# Editing an antibody Fv against a bacterial RNase H domain

The target is a bacterial RNase H type-1 domain-containing protein, possibly just one domain of it. The site spans several strands and their neighbouring loops and helices.

Target sequence: MTLKVFTDGGSKGNPGPSSIGIVFYLDNKIVFKHKESIGIATNNDAEYLALIKALQIINPKSQDPNKFKVPNFQDIKQIQFFSDSRLMVNQVNGLFKVKNGKIKEYILKIRVLEQEISLPIAYSHIPREENAEADKLVNLA

Starting Fv: VH: QITLKESGPTLVKPTQTLTLTCTVSGFSVSIREIHWIRQPPGKALEWLGVIEYEDGAAYNAAFMSRLTITKDNSKNQVVLTMNNMDPVDTATYYCARLRPLFVETGYWGQGTLVTVSS VL: DIQMTQSPSSLSASVGDRVTITCKASQDVKFLFAWYQQKPGKAPKLLIYDNINRETGVPDRFSGSGYGTDFTFTISSLQPEDIATYFCQQYKGGIVTFGQGTKLEIK

Binder residues carry H: for the heavy chain or L: for the light chain, and target residues have no prefix. Numbering runs sequentially along each chain rather than following an antibody scheme. All structures and outcomes here are computed predictions, not measurements.

At the start, H:R32 and H:E52 form salt bridges with E130 and R86, while H:L101 and H:F102 rest against F6. L:F31 lies across Q78 to Q80 and P120 to A122. Each candidate is made from, and compared with, the best design so far, called the template.

## Candidate 1: H:E104Y

H:E104Y, in CDR-H3, leaves computed binding about the same. Neither glutamate nor tyrosine keeps a steady contact with the target. A salt bridge appears elsewhere, between H:E54 and R86, without evident net benefit, and the template stays.

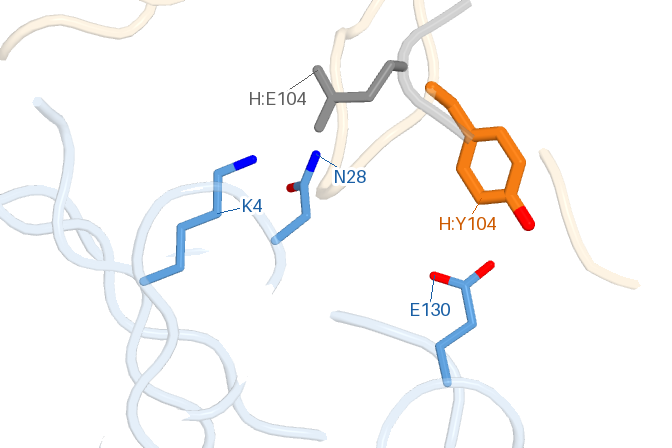
H:E104Y near K4, N28 and E130, with the old side chain gray, the new one orange and target residues blue. Only one of the repeated predictions is pictured each time, with dashes for its possible hydrogen bonds; the description keeps to bonds found in a majority of the models.

## Candidate 2: H:Y53W

H:Y53W, in CDR-H2, is expected to enhance affinity. Tyrosine touches P127 and hydrogen-bonds to the R128 backbone; tryptophan gives up that bond but spreads over H125, I126 and P127. The broader ring probably repays the loss through packing. The edit enters the template.

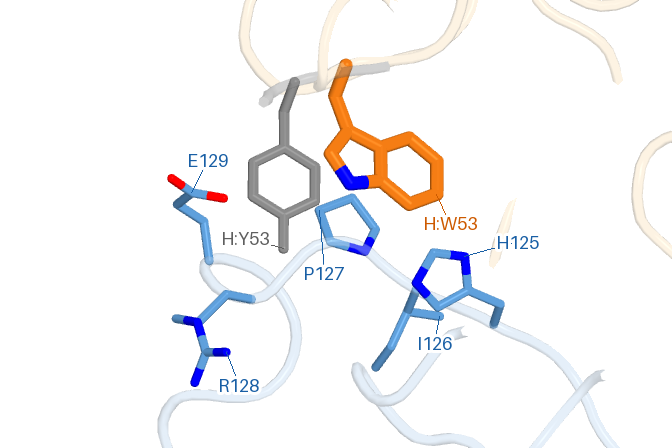
H:Y53W beside the target stretch from H125 to E129.

## Candidate 3: H:I31S/H:F102I/L:F33L

With H:I31S/H:F102I/L:F33L, predicted affinity holds level. In CDR-H1, serine only grazes P127 and E129, where isoleucine leaned on E129. H:I102 keeps the contacts with F6, Y25 and N28 and adds a backbone hydrogen bond to K4, but H:L101 loses F82. Neither residue at L:33 engages the target. Gains and losses may cancel, and no edit is kept.

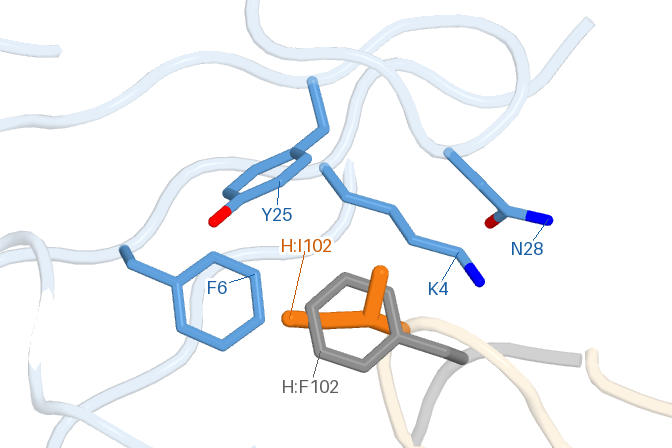
H:F102I with K4, F6, Y25 and N28.

## Candidate 4: H:I31D

H:I31D makes computed binding go down. An uncharged side chain resting on E129 becomes a carboxylate close to that glutamate, so repulsion is a plausible cause. The template retains isoleucine.

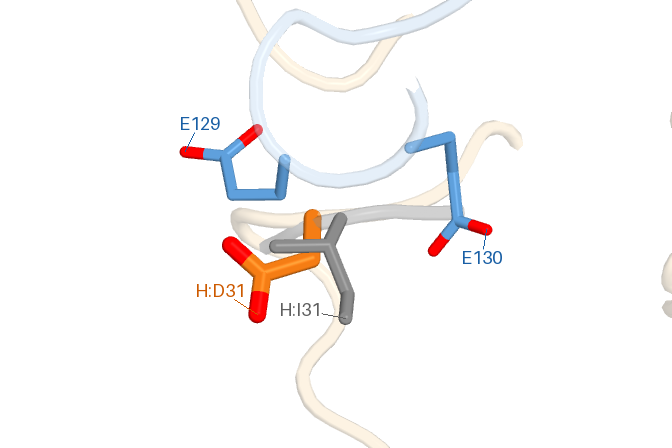
H:I31D near E129 and E130.

## Candidate 5: H:E52D/H:L101M/L:N53D

The H:E52D/H:L101M/L:N53D candidate is more likely to bind, by the model. The shorter acid at H:52 preserves the R86 salt bridge. Flexible H:M101 lies against I126 and P127, whereas leucine met F82, I126 and E130. In CDR-L2, L:D53 replaces a faint touch on T2 and Q78 with a hydrogen bond to T2.

That bond may help offset contacts lost by L:K30, L:Y67 and L:K92, but no edit can be credited alone. All three carry forward.

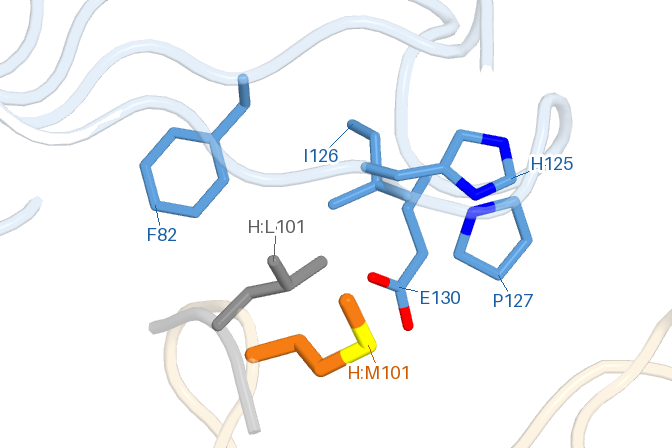
H:L101M with F82, H125, I126, P127 and E130.

## Candidate 6: L:F31M/L:D53H

L:F31M/L:D53H is expected to reduce affinity. In CDR-L1, methionine keeps Q78 and P120 to A122 but loses I79 and Q80, suggesting that a flat ring covers these strands better. Histidine still hydrogen-bonds to T2 and also rests against it, and L:D50 gains a bond to Q80. Losing either the ring or the negative charge could be responsible. The template is unchanged.

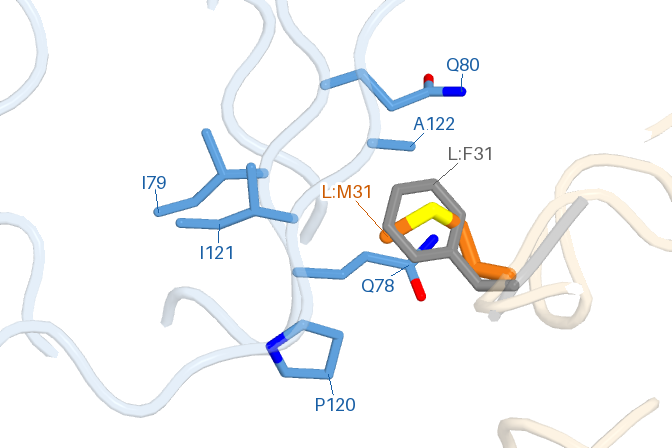
L:F31M beside Q78 to Q80 and P120 to A122.

## Candidate 7: L:F31I/L:Y49E/L:D53F

Under L:F31I/L:Y49E/L:D53F, computed binding drops sharply. The model cannot place the Fv reliably, so the new contacts are unknown. The edits remove the ring at L:31, put a charge at a framework position that skimmed K4, and give L:53 a side chain unable to hydrogen-bond to T2. Any of these might contribute, and none is adopted.

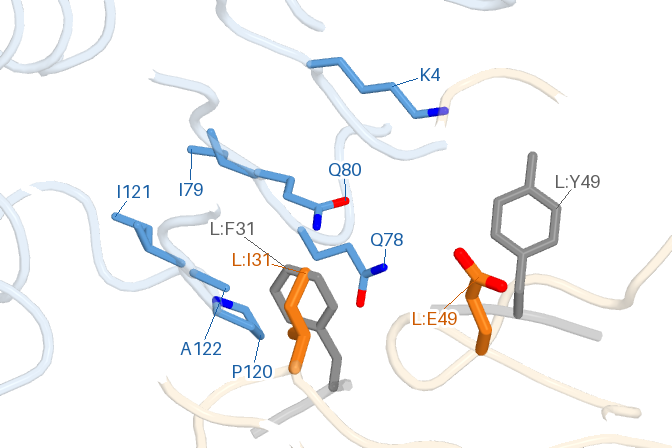
L:F31I/L:Y49E with K4, Q78 to Q80 and P120 to A122.

## Candidate 8: L:F31M/L:D53N

By the model, L:F31M/L:D53N makes the Fv less likely to bind. Asparagine maintains the T2 bond, while methionine again lets go of I79 and Q80. New contacts from H:R99, H:M101 and L:D50 do not compensate. The parallel with candidate 6 points toward L:F31M, although both candidates also remove the charge of L:D53. The template stands.

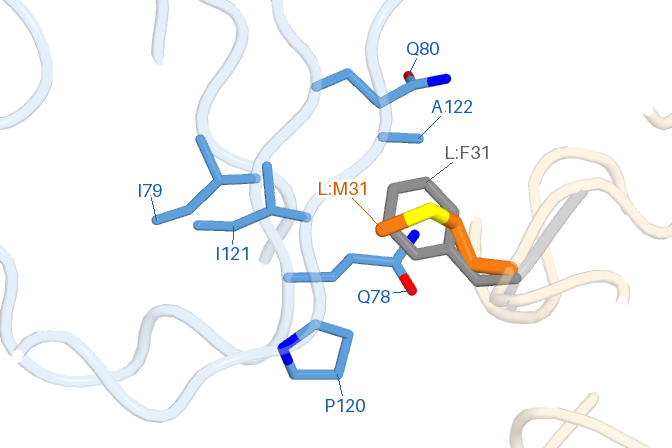
L:F31M with Q78, I79, Q80, P120, I121 and A122.

## Candidate 9: H:L98V/H:F102M

The CDR-H3 pair H:L98V/H:F102M has little effect on predicted affinity. Position H:98 makes no lasting contact either way. Methionine retains the phenylalanine's partners, F6 and Y25, and also reaches K4 and N28. An aromatic ring thus seems dispensable at H:102, but the template stays as it is.

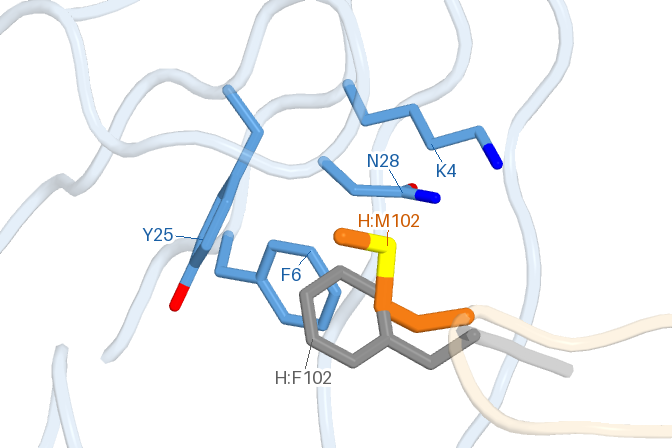
H:F102M near K4, F6, Y25 and N28.

## Candidate 10: H:F102V/L:F31Y

H:F102V/L:F31Y is expected to reduce affinity greatly. No dependable bound structure emerges, so contacts cannot explain the loss. Tyrosine's hydroxyl may fit poorly where L:F31 meets the strands, or branched valine may disturb CDR-H3 near F6 and Y25. The earlier tolerance at H:102 casts more suspicion on L:F31Y, without isolating it. Both edits are dropped.

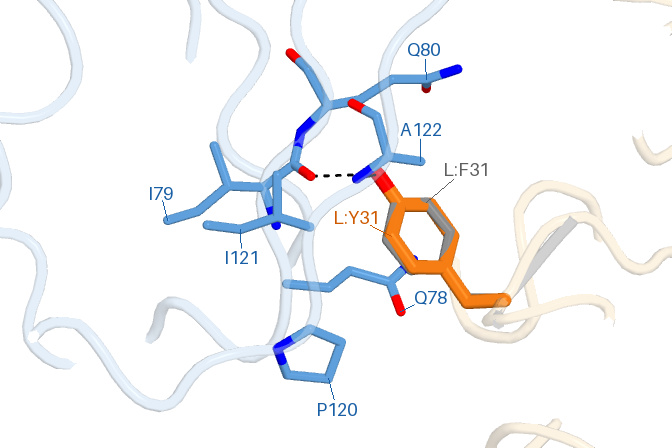
L:F31Y beside Q78 to Q80 and P120 to A122.

## Candidate 11: H:G56V/H:F102G

With H:G56V/H:F102G, computed binding goes up. In CDR-H2, valine presses against R86, where glycine had no steady partner. H:G102 gives up F6 and Y25 and only brushes K4, F82 and E130. The gain could come from valine covering the arginine's long side chain, from glycine letting CDR-H3 settle differently, or from both. The pair joins the template.

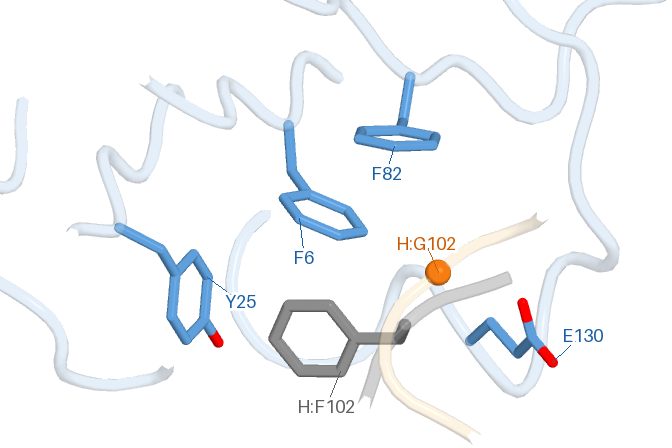
H:F102G with F6, Y25, F82 and E130.

## Candidate 12: H:I31D/H:A57I

H:I31D/H:A57I is expected to enhance affinity. Aspartate lies against E129, as isoleucine did, despite their like charges. Position H:57, in CDR-H2, has no steady target contact before or after, while H:V103 gains packing against F6.

H:I31D alone was unfavorable in candidate 4, so H:A57I or the intervening edits may alter or outweigh its cost. The contacts do not settle which. Both edits are kept.

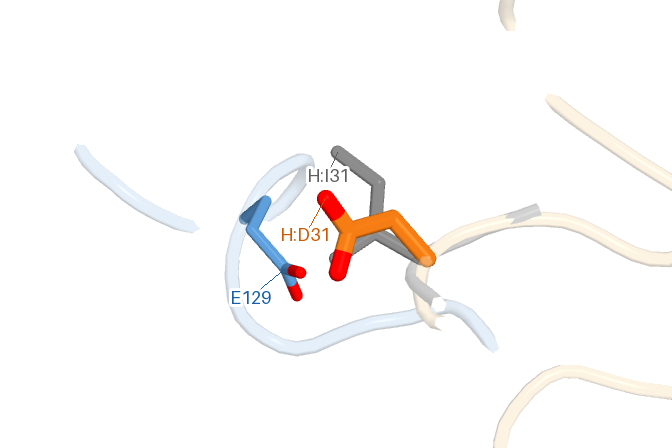
H:I31D next to E129.

## Candidate 13: H:A58D/L:I95P

The H:A58D/L:I95P candidate is less likely to bind, by the model. Neither position, in CDR-H2 and CDR-L3 respectively, holds a target contact in either form, and L:D50 even gains a salt bridge with K4. The contacts leave the decline unexplained; an indirect effect on loop shape is possible. The template is retained.

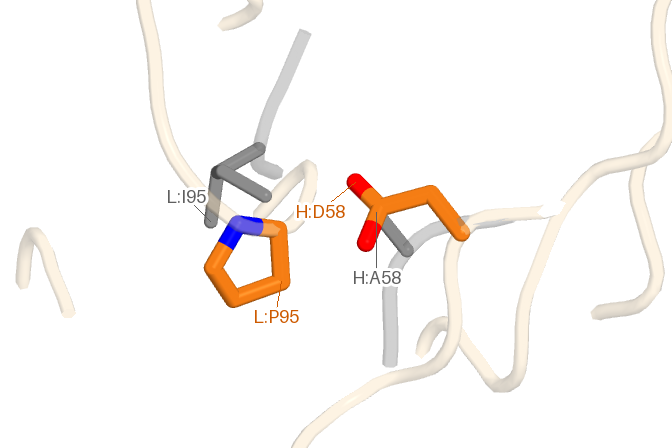
H:A58D/L:I95P, with no target residue close enough to be drawn.

## Candidate 14: L:I52A

L:I52A, in CDR-L2, sends computed binding far down. Isoleucine nestles against K77 and Q78, whereas alanine holds neither, and a new salt bridge from L:D50 to K4 does not make up the difference. This single edit suggests that nonpolar bulk against the carbon portions of these polar residues matters greatly. Isoleucine stays.

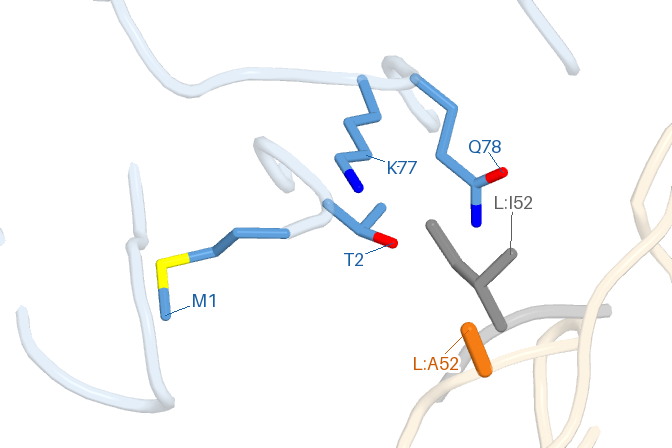
L:I52A with M1, T2, K77 and Q78.

## The resulting design

Candidate 12 is the best overall, carrying H:I31D/H:E52D/H:Y53W/H:G56V/H:A57I/H:L101M/H:F102G/L:N53D. Its computed binding is far above that of the starting Fv, and its interface is confidently predicted.

Final Fv: VH: QITLKESGPTLVKPTQTLTLTCTVSGFSVSDREIHWIRQPPGKALEWLGVIDWEDVIAYNAAFMSRLTITKDNSKNQVVLTMNNMDPVDTATYYCARLRPMGVETGYWGQGTLVTVSS VL: DIQMTQSPSSLSASVGDRVTITCKASQDVKFLFAWYQQKPGKAPKLLIYDNIDRETGVPDRFSGSGYGTDFTFTISSLQPEDIATYFCQQYKGGIVTFGQGTKLEIK

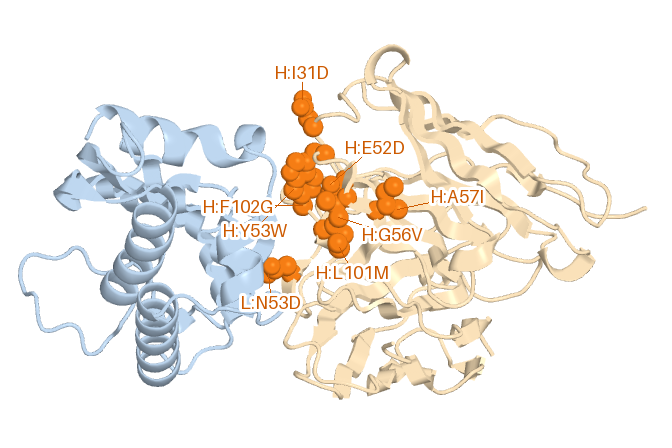
The final complex, with the target pale blue, the binder pale orange and side chains that differ from the start as orange spheres.

## What this target wants from a binder

The predictions most clearly favor a broad aromatic at H:53, covering H125 to P127, and a bulky nonpolar side chain at L:52, against K77 and Q78. They also favor keeping phenylalanine at L:31, across Q78, Q80 and P120 to A122, although it is only ever replaced alongside other edits.

Around these packing contacts, the favored design meets R86 with acids at H:52 and H:54 and valine at H:56, pairs H:R32 with E130, and offers T2 a hydrogen bond from L:D53. H:V103 covers F6 and F82, while H:102 can do without a large side chain in this setting.

The predictions argue against shrinking L:I52 and, less directly, against replacing L:F31 or combining H:A58D with L:I95P. An acid facing E129 calls for caution, since its predicted effect is unfavorable alone and it appears in an improved design only in company with other edits.